How do you cover a greasy patch on a protein when it is fringed with negative charge? That is the problem posed by this site on a bacterial DUF2267 domain-containing protein. Leucine, valine and alanine side chains lie close to aspartates and glutamates, and a binder has to accommodate both kinds of surface.

The target sequence: MAMHVAAFEKTIEKSNAWIRELMQDLEWNDPQRAYRALRVVLHALRDHLPLGETAQLGAQLPMLLRGLYFEGWRPADRLAKERHEADFLLRVAEYFDNDSELETVGDLSRMVSAVFRILSRHVSRGEIADIVHLLPRELREYWA

The starting design, a 72-residue minibinder: SRVERRMREVRRLAREALRLARSSEDREDVREFLASARRAAANRRRSEPRIVLRLYLFIDALRKIIERLRAQ

Computed backbone of the complex, before any changes:
Amino acid sequence: MAMHVAAFEKTIEKSNAWIRELMQDLEWNDPQRAYRALRVVLHALRDHLPLGETAQLGAQLPMLLRGLYFEGWRPADRLAKERHEADFLLRVAEYFDNDSELETVGDLSRMVSAVFRILSRHVSRGEIADIVHLLPRELREYWA
Amino acid sequence: SRVERRMREVRRLAREALRLARSSEDREDVREFLASARRAAANRRRSEPRIVLRLYLFIDALRKIIERLRAQ
Repeated sequence: MAMHVAAFEKTIEKSNAWIRELMQDLEWNDPQRAYRALRVVLHALRDHLPLGETAQLGAQLPMLLRGLYFEGWRPADRLAKERHEADFLLRVAEYFDNDSELETVGDLSRMVSAVFRILSRHVSRGEIADIVHLLPRELREYWA
Repeated sequence: SRVERRMREVRRLAREALRLARSSEDREDVREFLASARRAAANRRRSEPRIVLRLYLFIDALRKIIERLRAQ
């Protein structure tokens, strides 16, 4: 029998619930694809926020997703040259180069907006408001 | 080709945006978008649809810059 740690089981359950919500919102039937979408958008968001806000958002994620969010983080590699919506979407597109069903800018935009909606449902309104004001102006509409 | 047609549009929009720009920051943004588009179009490892997707991102970004500059 595998070792049981309630906190580990709980974070898996919460993380899977986020995946199911994302799949429902996007009408996708592949949980691995939804996982990749969540990961890449969280990483792009992490890299576009100032360090303090990155940490504050991380504190509100389920424990497993917080680990995912910080995986591979290099804080020195951000901000100065990624000031526009296009920079954000380009970073997302690099992750999905081999995904034949994600073919248009609209597909990318819908995917990013769906992840932002999941965050809006689970992260405090004050933290979401702070994030929205710190992102490139064109991305702010994605949070509606 | 689709790539050539999209690169022609990128260059056209970049020239217009540079003509309208009043700040070094705006000019730098436009030049960086153009340079990025050239790198994307030259990437032999990507399929044409993937290159075109990136060119559309840059076209959209340049159109937004132009719209903003015209409204000033």

Every structure and outcome here comes from a computational model, so the effects are plausible predictions that have not been checked by experiment.

At the start, L53, L57 and F58 on the binder's third helix cover a target patch that includes L89, L90, V105 and L108. Binder residues R46, R54 and K64 pair with nearby acids, while the second helix lies against the target's R83, H84 and A86. Each trial makes a change to the current lead, the best design so far.

## Trial 1: Tyrosine at 50

Problem: What happens with R to Y at position 50, in the binder's third helix?

Solution: The variant is a far poorer predicted binder. R50 rests against the target's D97 and hydrogen bonds to the backbone of D99, whereas the tyrosine design has no reliable placement on the target. A rigid ring may be unable to mimic arginine's flexible reach into this loop.

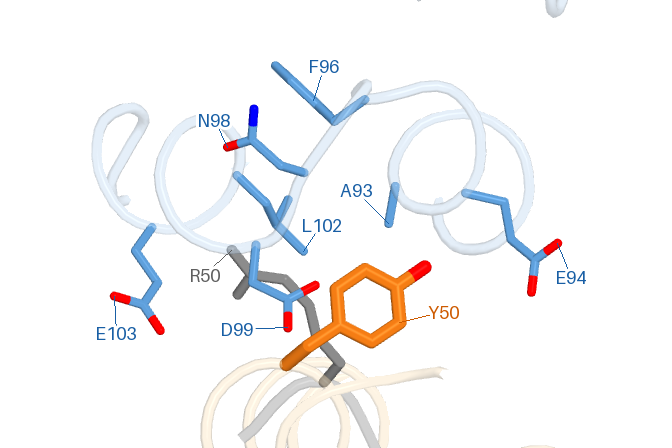
R to Y at position 50 beside target residues F96, N98 and D99, with the old side chain gray, the new one orange and the target's residues blue. Only one of the repeated predictions is pictured each time, with dashes for its possible hydrogen bonds; the text goes by what most predictions agree on, which may be fewer bonds.

## Trial 2: Tryptophan at 50

Problem: How does R to W at position 50 fare?

Solution: The change is predicted to be harmful. Tryptophan gives up arginine's hold on the loop and only grazes the target's N98. Elsewhere, binder D29 stops packing against target H84, and binder R54 loses its salt bridge to target D97. The starting design remains the current lead.

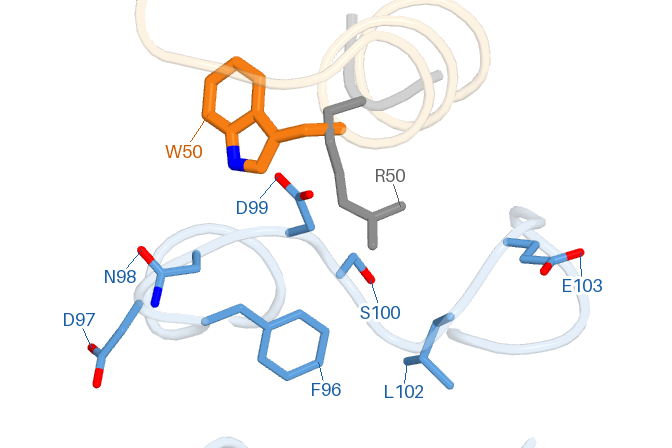
R to W at position 50, with target residues D97, N98 and D99.

## Trial 3: Asparagine at 60

Problem: What does D to N at position 60, in the third helix, do?

Solution: The modelled interface improves, and this becomes the current lead. D60 puts a negative charge near the target's E85. Asparagine is similar in size but neutral, and it merely brushes target V105, so the gain probably comes from relieving repulsion.

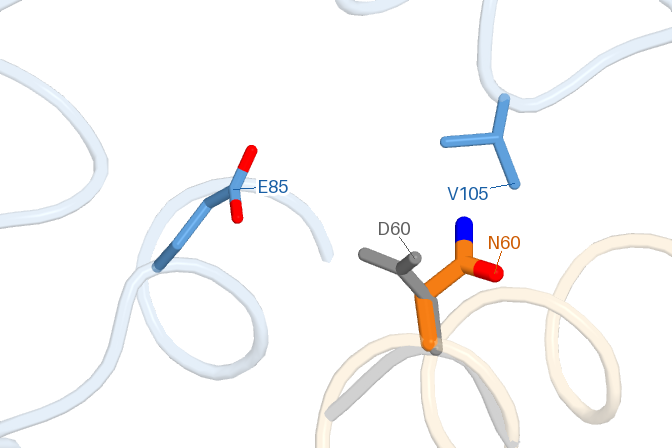
D to N at position 60, with target residues E85 and V105.

## Trial 4: Leucine at 64

Problem: One turn along the helix, what follows from K to L at position 64?

Solution: The design is predicted to bind much more weakly. K64 forms a salt bridge with the target's E85, and with leucine the model cannot settle on a bound arrangement. The likely reason is that a hydrocarbon offers this acid no partner.

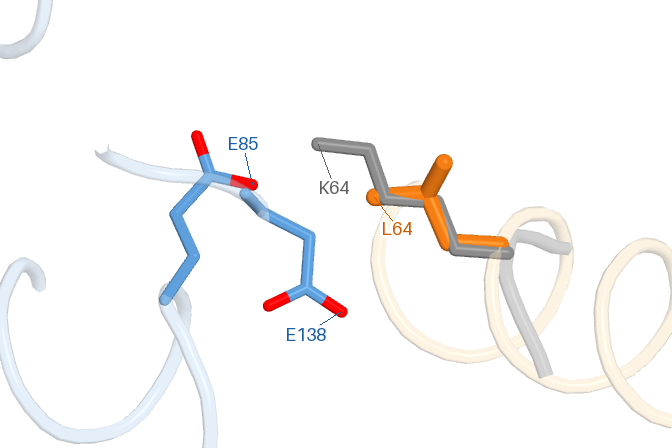
K to L at position 64, overlaid on the earlier design's pose, with target residues E85 and E138.

## Trial 5: Methionine at 57

Problem: How does the hydrophobic patch respond to L to M at position 57?

Solution: The modelled interface deteriorates sharply. L57 nestles against the target's L89, L90 and V105, while the methionine variant yields no trustworthy complex. Both side chains are nonpolar, which suggests that methionine's longer, unbranched shape is the difficulty.

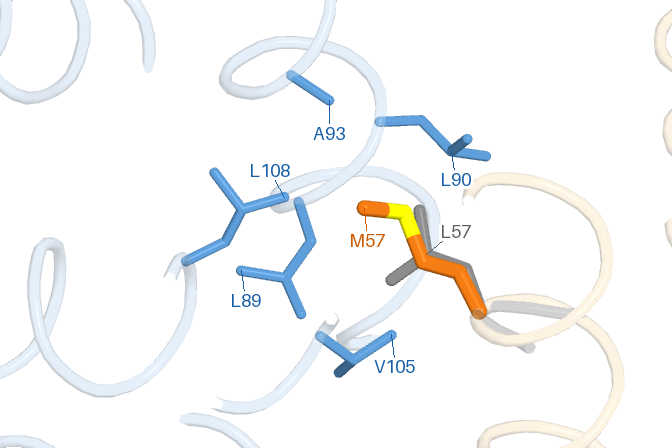
L to M at position 57, with target residues L89, L90 and V105.

## Trial 6: Methionine at 54

Problem: What is the effect of R to M at position 54, also in the third helix?

Solution: It is predicted to be very harmful. R54 lies against the target's L90 and forms a salt bridge with D97. Methionine cannot make that bridge, but the variant's placement is too uncertain to tell whether charge or shape is responsible.

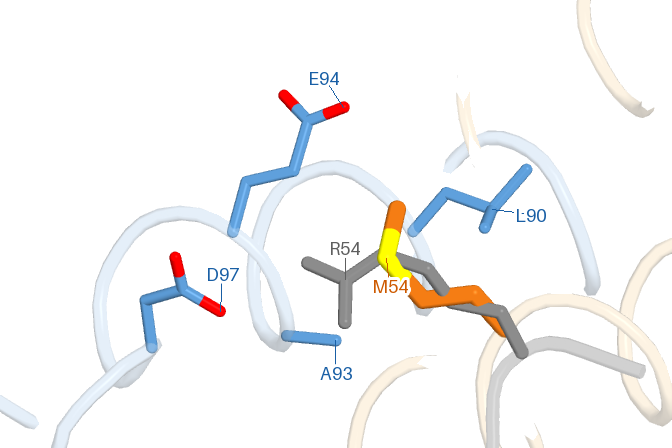
R to M at position 54, with target residues L90, E94 and D97.

## Trial 7: Proline at 60

Problem: What comes of N to P at position 60?

Solution: A much poorer predicted binder results, with no dependable docked position. N60 makes only glancing contact with the target's V105, so there is little to lose directly. Proline lacks a backbone amide hydrogen and probably distorts the helix that carries much of the interface.

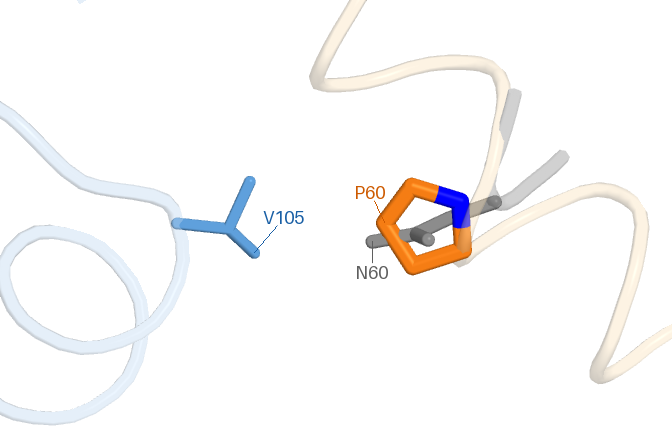
N to P at position 60, with target residue V105.

## Trial 8: Lysine at 36

Problem: On the binder's second helix, how does S to K at position 36 turn out?

Solution: The variant is predicted to bind more tightly. Serine has no lasting contact with the target, whereas the longer, positive lysine reaches the target's D87. That new salt bridge plausibly explains the gain, and K36 joins N60 in the current lead.

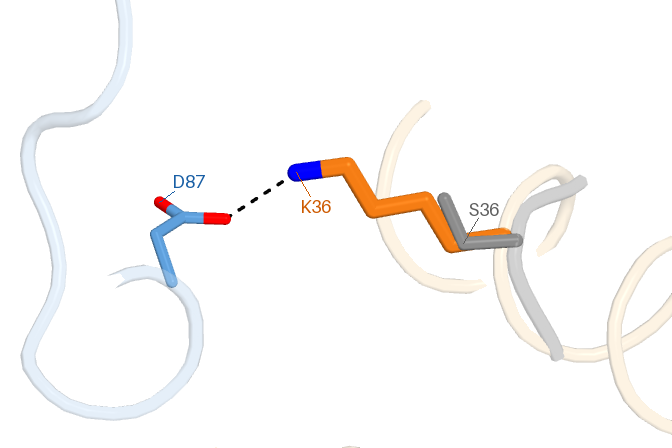
S to K at position 36, with target residue D87.

## Trial 9: Isoleucine at 57

Problem: What happens with L to I at position 57?

Solution: This is a better predicted binder, and I57 is carried forward. Isoleucine keeps leucine's contacts with the target's L89 and L90 but trades V105 for A86. Branching nearer the backbone seems to put the same nonpolar bulk where it fits more snugly.

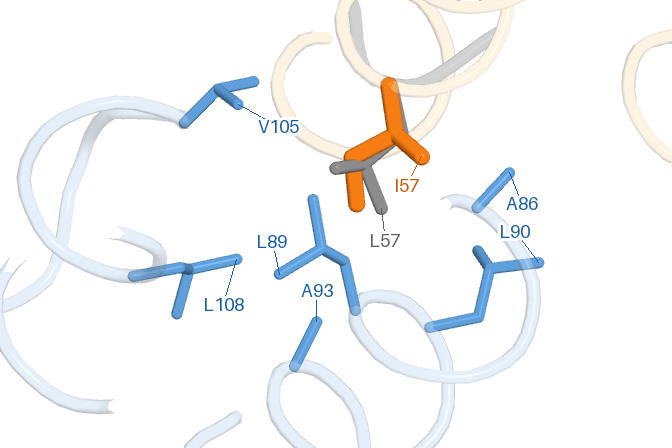
L to I at position 57, with target residues A86, L89, L90 and V105.

## Trial 10: Leucine at 64 in a new setting

Problem: With K36 and I57 now in the binder, what does K to L at position 64 do?

Solution: Once more, the modelled interface deteriorates badly. Leucine settles against the target's E138, but the salt bridge to E85 is gone. Nonpolar contact appears to be a poor substitute for positive charge among these acids.

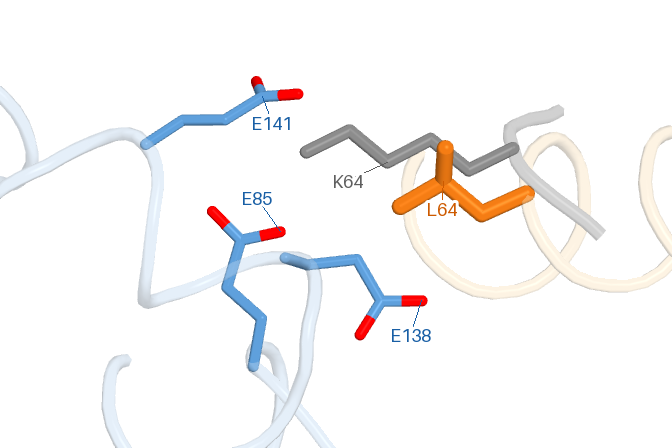
K to L at position 64, with target residues E85, E138 and E141.

## Trial 11: Leucine at 50

Problem: How does the design respond to R to L at position 50?

Solution: It is predicted to bind more weakly. In the current lead, R50 hydrogen bonds to the target backbone at D97, D99 and L102. Leucine touches target A93 and D97, but its side chain cannot donate hydrogen bonds, which probably accounts for the decline. Binder R54 also loses its bridge to target D97.

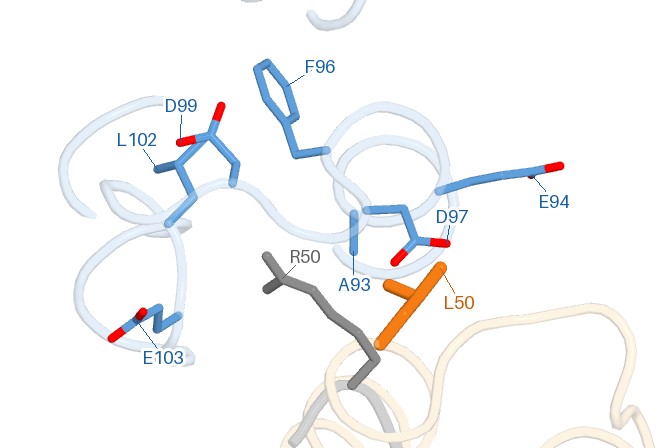
R to L at position 50, with target residues A93, D97, D99 and L102.

## Trial 12: Isoleucine at 53

Problem: What about L to I at position 53, in the third helix?

Solution: Predicted binding is essentially unchanged, and L53 stays. Leucine contacts the target's T104, V105 and L108, while isoleucine shifts to E103 and T104. Binder I57 picks up the contact with target V105, which may compensate.

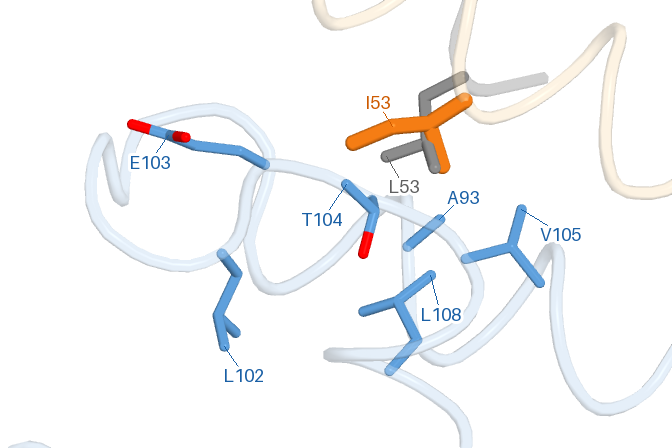
L to I at position 53, with target residues E103, T104, V105 and L108.

## Trial 13: Arginine at 25

Problem: E to R at position 25 reverses a charge on the second helix. What follows?

Solution: The change is predicted to be harmless, though it brings no gain and is not kept. E25 forms a salt bridge with the target's R83, and arginine finds no steady partner. The bridge seems dispensable, perhaps because binder D29 also pairs with R83.

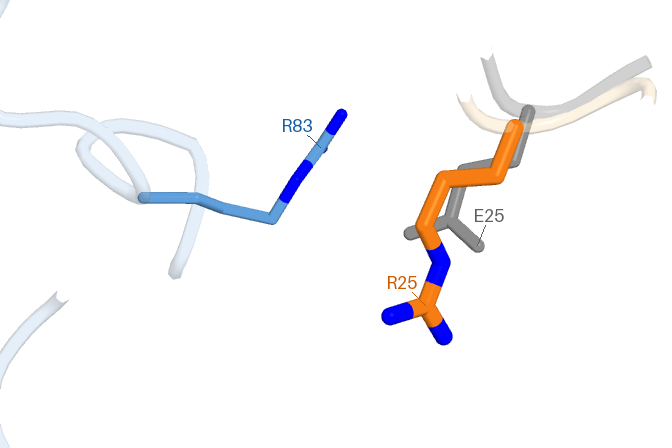
E to R at position 25, with target residue R83.

## Trial 14: Arginine at 33

Problem: Further along that helix, how does F to R at position 33 fare?

Solution: The variant is a poorer predicted binder. F33 covers the target's H84 and A86. Arginine stays against H84 and adds a hydrogen bond to it, but leaves A86, suggesting that the ring's nonpolar coverage is worth more than the new bond.

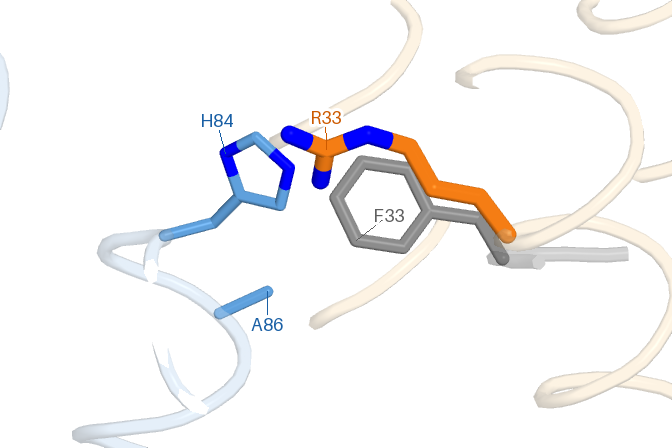
F to R at position 33, with target residues H84 and A86.

## Trial 15: Tryptophan at 50 in a new setting

Problem: What does R to W at position 50 do in a binder carrying K36, I57 and N60?

Solution: The modelled interface deteriorates. Tryptophan now lies against the target's D97 and hydrogen bonds to it, but arginine's backbone bonds to D99 and L102 disappear. Binder L53 also slips off target V105. The ring apparently engages too little of the loop.

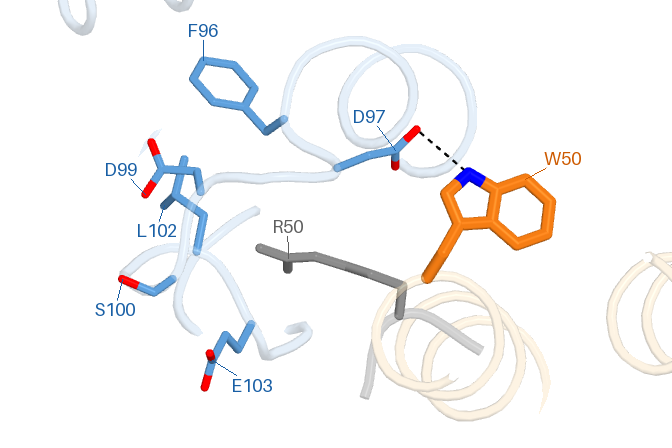
R to W at position 50, with target residues D97, D99 and L102.

## Trial 16: Glutamate at 29

Problem: What results from D to E at position 29, in the second helix?

Solution: The modelled interface is about as good as before, so D29 remains. The longer acid keeps the packing and hydrogen bond with target H84 but drops the salt bridge to R83, which again seems to matter little. Elsewhere, binder K64 gains contact with target E138.

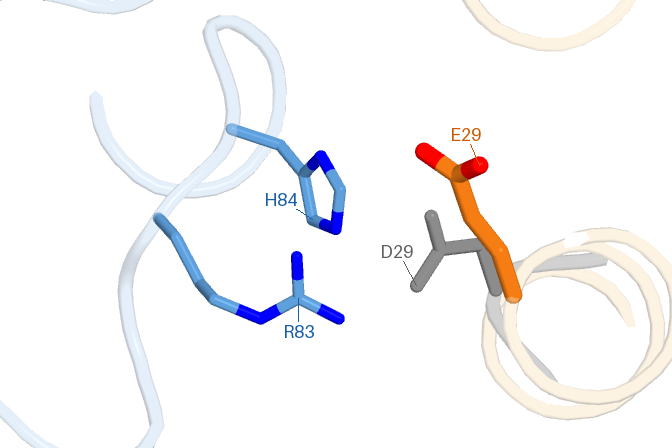
D to E at position 29, with target residues R83 and H84.

## Trial 17: Isoleucine at 54

Problem: How does R to I at position 54 turn out?

Solution: It is predicted to be roughly neutral, and R54 is retained. Isoleucine still meets the target's L90 but gives up salt bridges to E94 and D97. Binder R50 gains a hydrogen bond to the backbone of target A93, binder F58 reaches target A86, and binder I57 leaves target L90.

The new contacts may offset the losses. Charge appears optional here, so methionine's earlier result could reflect its shape or the different design it was placed in.

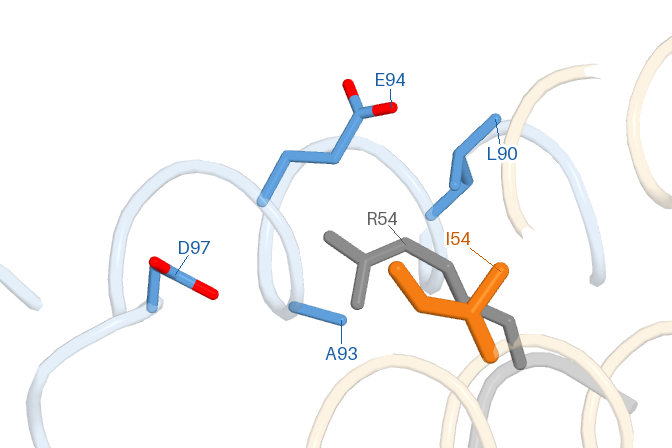
R to I at position 54, with target residues L90, A93, E94 and D97.

## Trial 18: Isoleucine at 61

Problem: What is the effect of A to I at position 61, in the third helix?

Solution: The design is predicted to bind far more weakly. Alanine just skims the target's A86, while isoleucine presses against E85 and A86. Added contact does not itself explain the loss, though the extra bulk may crowd the interface or shield E85 from water.

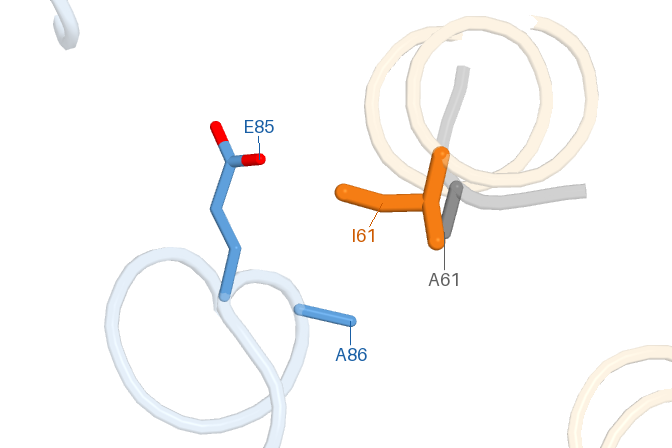
A to I at position 61, with target residues E85 and A86.

## What this target wants

The best design combines D to N at position 60, S to K at position 36 and L to I at position 57. It is a far better predicted binder than the starting design, and its interface is modelled with confidence.

Its sequence: SRVERRMREVRRLAREALRLARSSEDREDVREFLAKARRAAANRRRSEPRIVLRLYIFINALRKIIERLRAQ

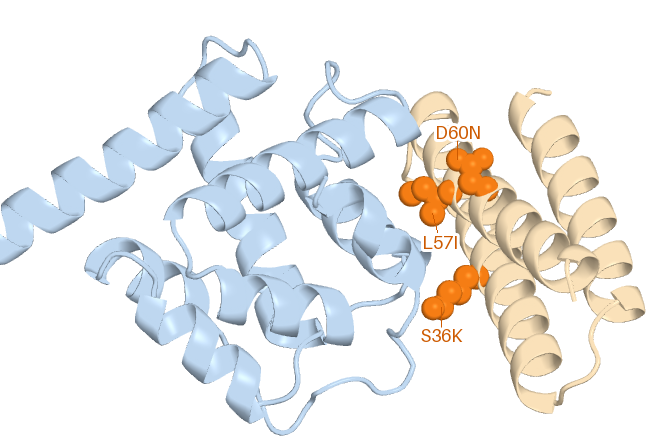
The final complex, with the target pale blue, the binder pale orange and the side chains that differ from the start as orange spheres.

The predictions favor a carefully shaped nonpolar center. At binder position 57, against the target's A86, L89 and L90, isoleucine does better than leucine and methionine does far worse. Phenylalanine is preferred to arginine at 33, position 53 accepts leucine or isoleucine, and 54 accepts arginine or isoleucine. Binder F58 and R46 also contact the target, but their importance is untested.

Around that center, the predictions favor side chains that complement the target's acids and exposed backbone: arginine at 50 for the loop from D97 to L102, lysine at 64 for E85, lysine at 36 for D87, and neutral asparagine at 60. The salt bridges from binder positions 25 and 29 to target R83 each look dispensable on their own.

The choices to avoid, according to the model, are a negative charge or proline at 60, aromatic rings or leucine at 50, methionine at 54 or 57, leucine at 64, and a side chain as bulky as isoleucine at 61.